The target was a DUF4157 domain-containing protein from Candidatus Woesebacteria.

Target sequence: MQIPSNVRVKKFPWTILPILSKYSAHAIYPNVYLPRNIYEDLLTKQPNSKNVSILVHEQTHIERQKQLGWLLWGFKYCFIGRFRLNEELEAIKSSMKYLKSKGKYWDTEKSAKSLSGYLYLWCVDFKTAKAKLEKAWSEA

Starting nanobody sequence: QVQLQESGGGLVQPGGSLRLSCAASGDTGSFLYAGWYRQSPGKQRELVATIIFVGTADHVYSVKGRFTISRENAKNAWYLQMNSLKPEDTGVYYCHAYNARGRDSWGQGTQVTVSS

All structures and binding outcomes described here were computed, not measured.

## Mutant 1

T56I+Y98A ranked lower than the starting design, which remained the incumbent. Binder Tyr98 in CDR3 had rested against target Ser94 and Lys97, whereas Thr56 in CDR2 had no steady partner. The mutant could not be placed reliably. Losing the aromatic ring was a plausible cause, though neither replacement was tested alone.

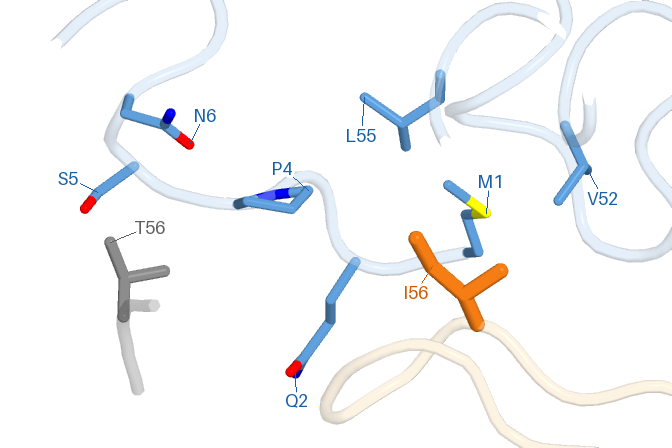
T56I overlaid on the earlier pose, with the old side chain gray, the new one orange and target residues, including Met1, Gln2 and Pro4, blue. Here and below, any dashes link polar atoms that lie close in one sampled model; a bond that most other predictions lack is treated as absent in the text.

## Mutant 2

With L32D+Y33E+D58N, predicted affinity fell. In CDR1, Leu32 had touched target Gln59 and Thr60, and Tyr33 had touched target Lys97 and Tyr98; Asp58 in CDR2 had no lasting contact. No dependable pose emerged, perhaps because two carboxylates were costly to bury where uncharged side chains had sat.

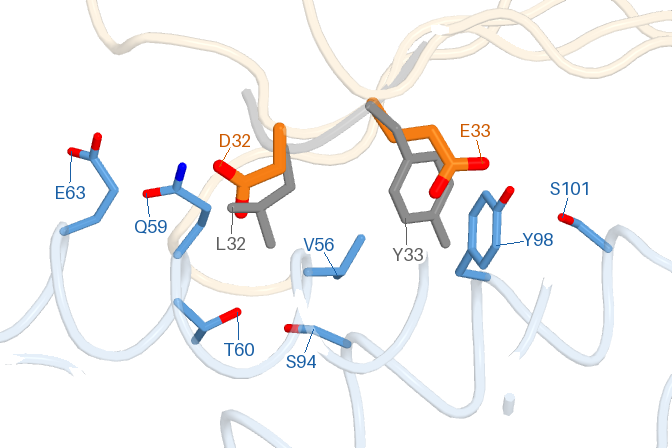
L32D+Y33E overlaid on the earlier pose, near target Gln59, Thr60 and Tyr98.

## Mutant 3

Y33F sent computed binding sharply up, and this mutant became the incumbent. Removing the hydroxyl cost a hydrogen bond to the backbone of target Tyr98, but the ring still met target Lys97 and Tyr98 and now reached Val56. Framework Leu47 left target Ser101. The ring's surroundings probably suited a wholly nonpolar group, since a buried hydroxyl must give up its water.

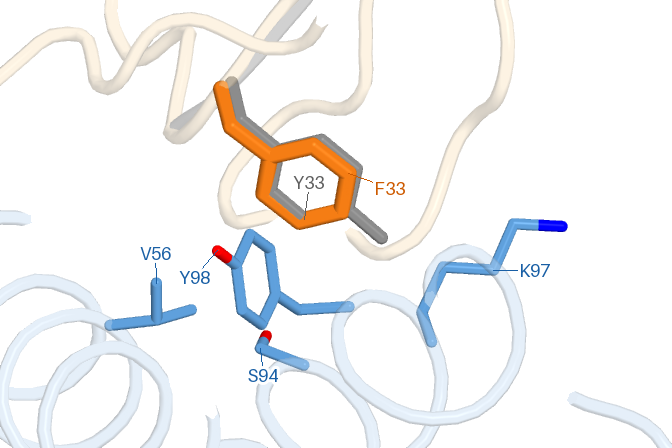
Y33F among target Val56, Ser94, Lys97 and Tyr98.

## Mutant 4

V54Q, in CDR2, ranked lower than the incumbent. Glutamine kept valine's contacts with target Pro4 and Gln59 and added a hydrogen bond to the latter, while binder Leu47 regained target Ser101. The contacts did not explain the decline, although immobilizing a long, flexible side chain may have carried a cost.

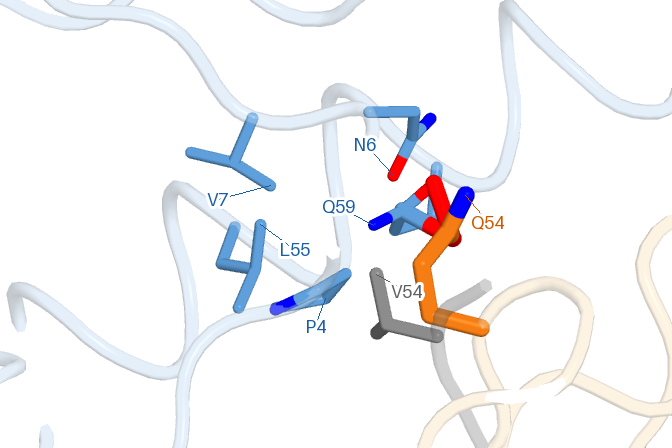
V54Q beside target Pro4, Leu55 and Gln59.

## Mutant 5

After G55Q+D104P, predicted affinity fell steeply. Gln55 in CDR2 picked up target Met1, but proline in CDR3 removed the salt bridge from Asp104 to target Lys97. Binder Ile52 also lost target Val52. The missing charge pair was a likely contributor, though either replacement could have strained its loop.

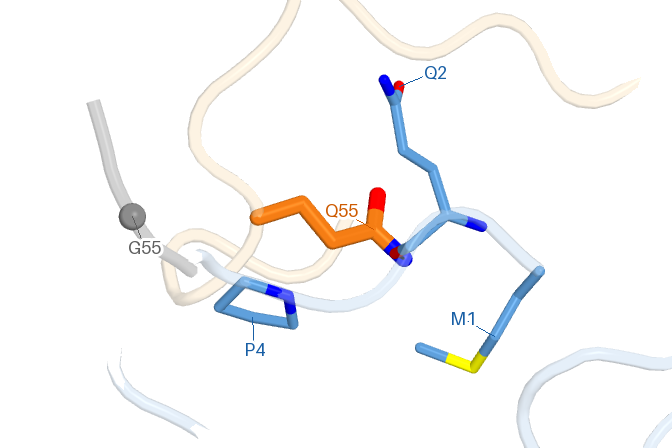
G55Q near target Met1, Gln2 and Pro4, with the old binder overlaid on the new pose.

## Mutant 6

T28I+V54T+A57T ranked higher, and all three replacements were carried forward. Binder Thr54 kept target Pro4 but released Gln59; positions 28 in CDR1 and 57 in CDR2 had no steady contacts before or after. The pose shifted: binder Thr50 hydrogen-bonded to target Lys102, binder Phe53 settled against target Leu55 and Gln59, and binder Ile52 left target Tyr98. This reseating may have brought the gain, but no single replacement could be credited.

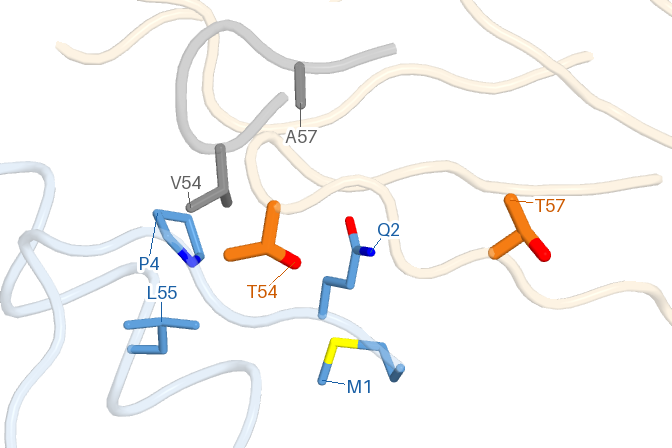
V54T+A57T near target Gln2, Pro4 and Leu55, with the old binder overlaid on the new pose.

## Mutant 7

For F33Y+D58N+Y98F, computed binding went far down. The nanobody sat differently, with its residue 98 moving from target Ser94 and Lys97 to Val56, and its residue 33 also leaving Lys97. Neutral Asn58 touched target Ser101 and Lys102 but lacked the salt bridge that Asp58 had by then formed with that lysine. Restoring the hydroxyl at 33 probably contributed, given mutant 3.

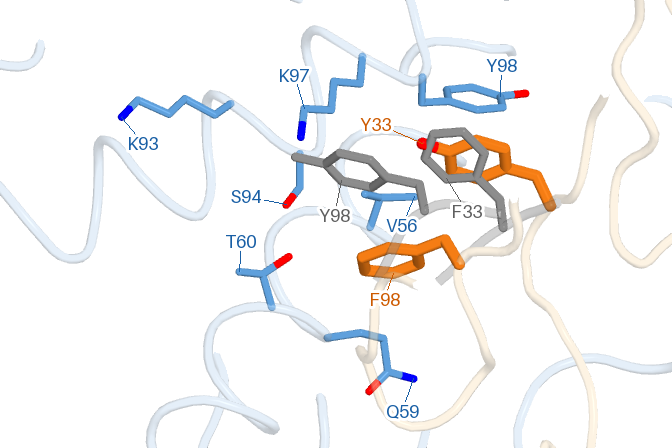
F33Y+Y98F with target Val56, Ser94 and Lys97.

## Mutant 8

L32P ranked far lower. Leucine had leaned on target Gln59, whereas proline only grazed target Val56, Thr60 and Ser94. Despite some new contacts elsewhere, binder Thr50 lost its hydrogen bond to target Lys102. Proline's short reach and constrained backbone probably suited CDR1 poorly here.

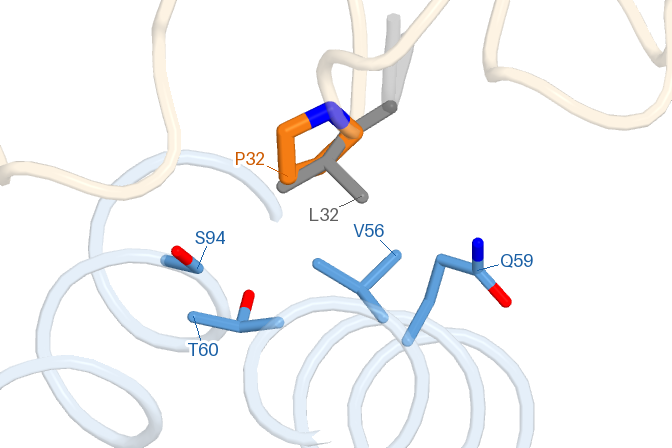
L32P facing target Val56, Gln59 and Thr60.

## Mutant 9

I52V+Y98K+R101H brought a large fall in predicted affinity. All three binder positions had been engaged: Ile52 with target Val52, Tyr98 with target Ser94 and Lys97, and CDR3's Arg101 through a hydrogen bond to target Gln67. The new lysine might have been repelled by target Lys97, but the pose was too uncertain to tell.

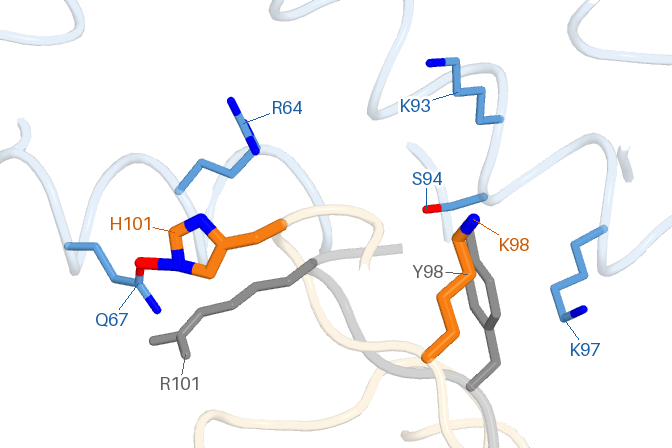
Y98K+R101H with target Gln67, Ser94 and Lys97.

## Mutant 10

With T56V+Y98I, computed binding went down markedly. Binder Thr56 had touched target Met1, and binder Tyr98 had covered target Ser94 and Lys97; the mutant had no trustworthy pose. Branched isoleucine may have been a poor substitute for a flat ring, though its effect was not isolated.

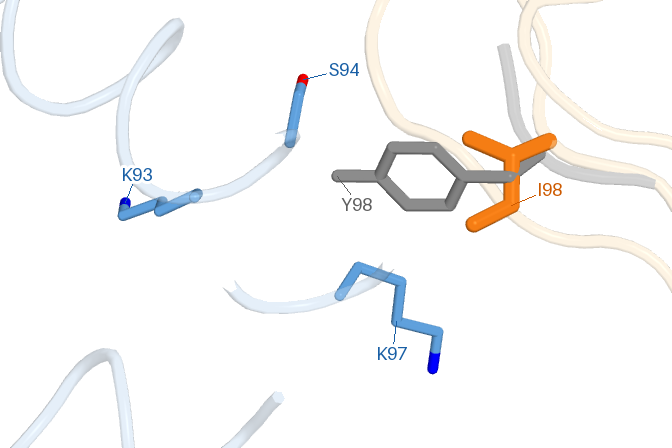
Y98I overlaid on the earlier pose, beside target Lys93, Ser94 and Lys97.

## Mutant 11

L32H+T50E ranked much lower than the incumbent. Binder His32 kept target Gln59, added Val56 and hydrogen-bonded to Thr60, while binder Glu50 turned a hydrogen bond with target Lys102 into a salt bridge. Binder Ser30 lost target Glu63, but the contacts hardly explained so large a drop. Stripping water from the new groups may have cost more than their bonds returned.

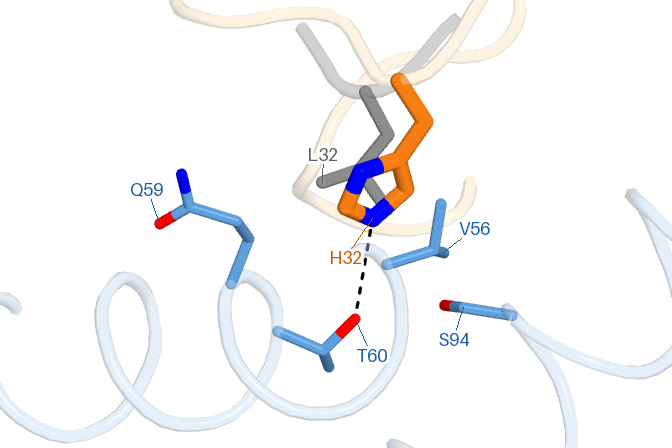
L32H against target Val56, Gln59 and Thr60.

## Mutant 12

With F53L+G102T, predicted affinity rose, giving a new incumbent. Binder Leu53 retained target Leu55 and Gln59 and added Pro4, while position 102 in CDR3 still had no stable contact. Binder Ile52 regained target Tyr98, and binder Thr54 and Arg103 hydrogen-bonded to the backbones of target Gln2 and Glu90, respectively. The smaller leucine may have let CDR2 sit more snugly, or threonine may have steadied CDR3.

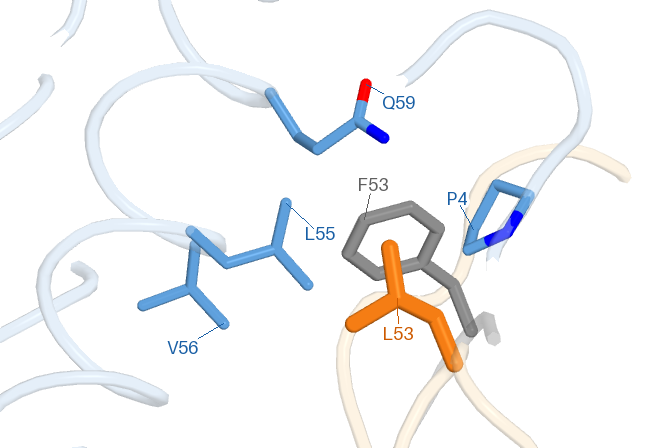
F53L among target Pro4, Leu55, Val56 and Gln59.

## Mutant 13

I52L sent computed binding down. Leucine touched target Val52 and Tyr98 just as isoleucine had, but neighboring binder Leu53 lost target Leu55. Because the two side chains are isomers, the result suggested that branching mattered in this hydrophobic patch.

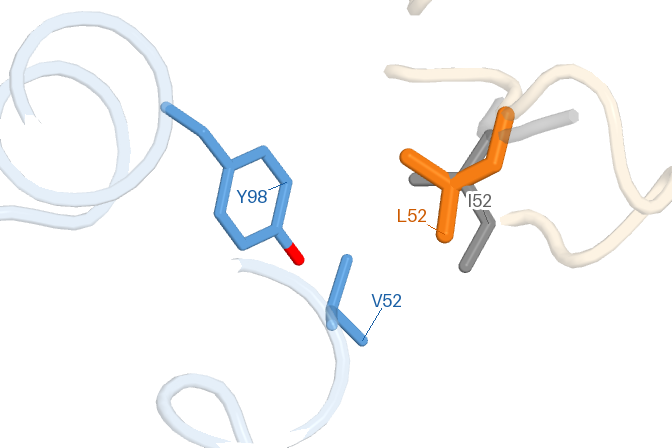
I52L next to target Val52 and Tyr98.

## Mutant 14

F33I+T54S+G55F ranked far lower. Binder Ile33 still met target Lys97 and Tyr98, but Ser54 lost the backbone hydrogen bond to target Gln2, and Phe55 found no steady partner. In a shifted pose, binder Phe31 took over target Val56 and Gln59 from Leu32, and Thr50 lost its bond to target Lys102. Any of the replacements could have driven the rearrangement.

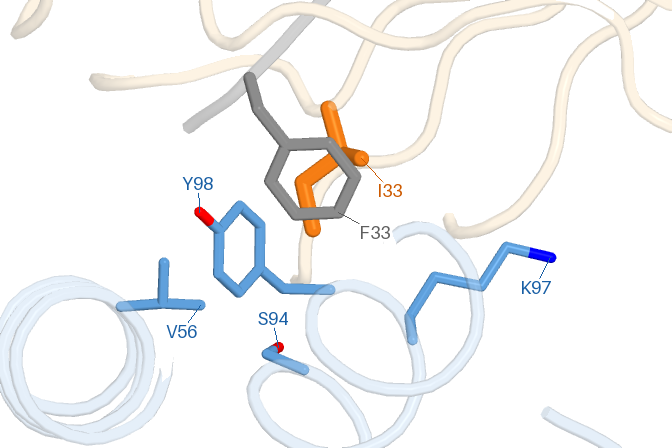
F33I with target Val56, Lys97 and Tyr98.

## Mutant 15

Under L53W+T56G+D58E, predicted affinity fell heavily. Binder Trp53 exchanged target Pro4 for Val56, and Gly56 gave up most of threonine's contact with target Met1 and Pro47. Glu58 preserved the salt bridge to target Lys102, but Thr54 lost its backbone bond to target Gln2. Extra bulk and flexibility together may have unsettled CDR2.

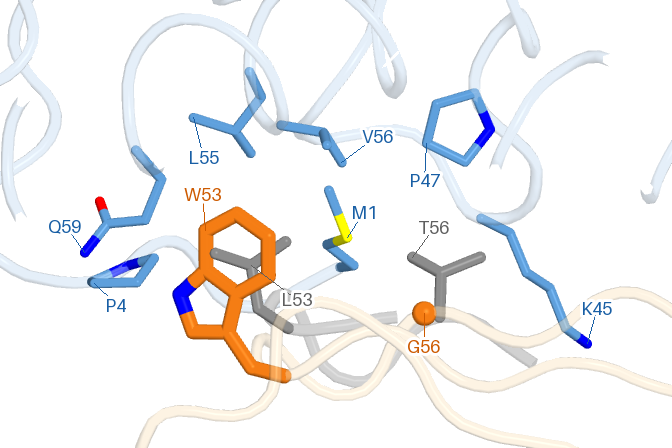
L53W+T56G near target Met1, Pro4, Pro47 and Leu55.

## Mutant 16

N99S left computed binding essentially unchanged, and the incumbent stayed. Neither side chain at this CDR3 position engaged the target steadily, which probably explained the tolerance.

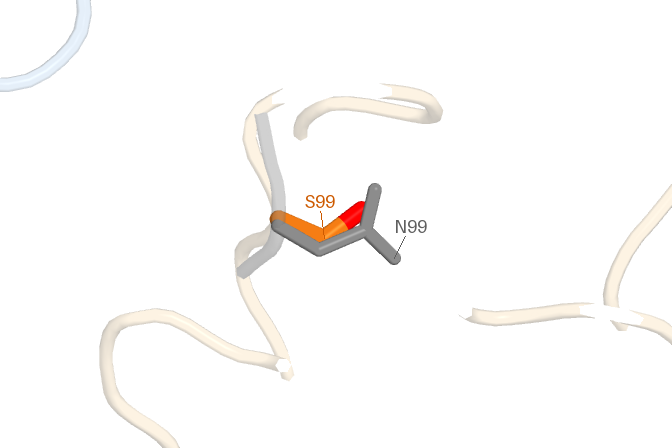
N99S, with no target residue close enough to draw.

## Mutant 17

S30D+D58Y+R101P ranked much lower. Binder Ser30 had brushed target Glu63, Asp58 had paired with target Lys102, and Arg101 had lain against target Gln67. No reliable pose was found, leaving charge repulsion at 30, a lost salt bridge and a distorted CDR3 as possible causes.

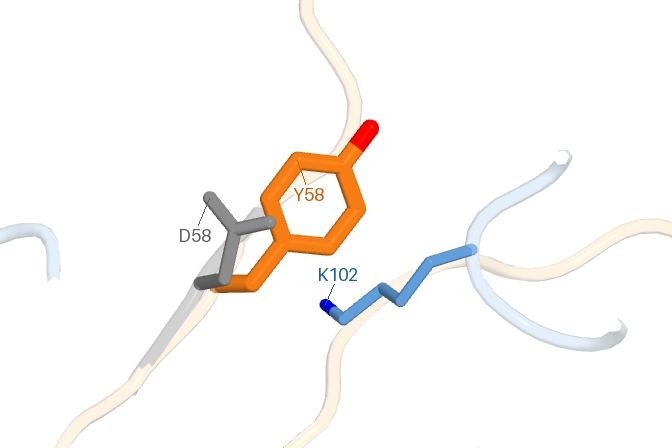
D58Y overlaid on the earlier pose, beside target Lys102.

## Mutant 18

G29S ranked about level with the incumbent and was not kept. This CDR1 position made no persistent target contact as either glycine or serine.

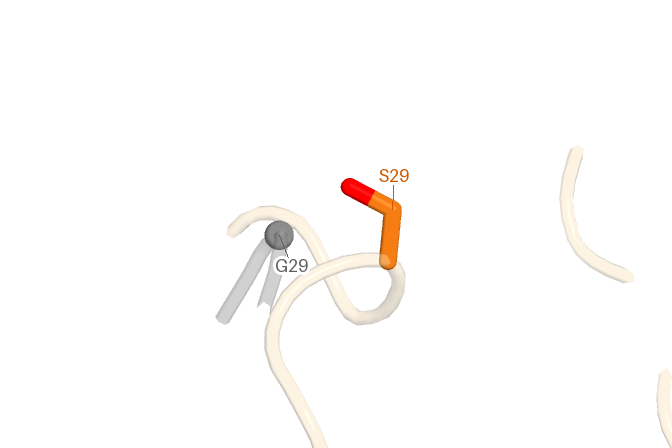
G29S, with no target residue near enough to show.

## What the predictions favored

Mutant 12 was the best design overall. It carried T28I+Y33F+F53L+V54T+A57T+G102T and ranked far higher than the start.

Final sequence: QVQLQESGGGLVQPGGSLRLSCAASGDIGSFLFAGWYRQSPGKQRELVATIILTGTTDHVYSVKGRFTISRENAKNAWYLQMNSLKPEDTGVYYCHAYNARTRDSWGQGTQVTVSS

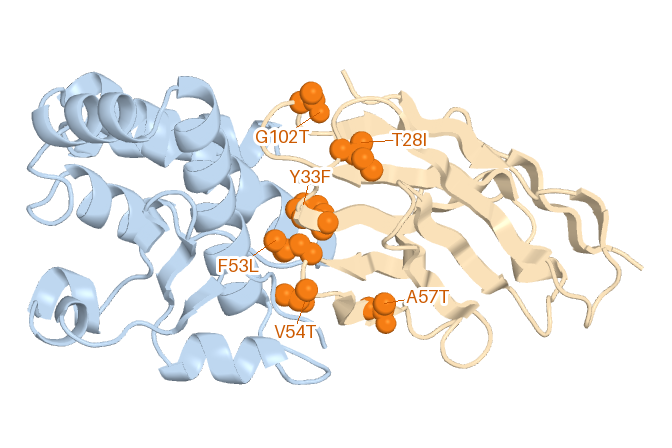
The final complex, with the target pale blue, the binder pale orange and side chains that differ from the start as orange spheres.

The predictions favored a closely fitted, largely nonpolar center on the binder. Phe33, against target Lys97 and Tyr98, had the clearest support. Around it were Leu32 on target Val56 and Gln59, Ile52 on target Val52 and Tyr98, and Leu53 on target Pro4, Leu55 and Gln59. Every mutant replacing the binder's own Tyr98 ranked lower, though none changed it alone.

Around this center, the favored design matched charges: binder Asp58 with target Lys102, Asp104 with target Lys97, and Arg103 with target Glu90. Compact threonines at binder positions 50, 54 and 56 met target Lys102, the Gln2 backbone and Met1, respectively.

On the binder, the predictions argued against proline at 32, tyrosine at 33, leucine at 52 and glutamine at 54 and, less directly, against charging the center or removing salt bridges. An extra hydrogen bond was no guarantee of higher predicted affinity.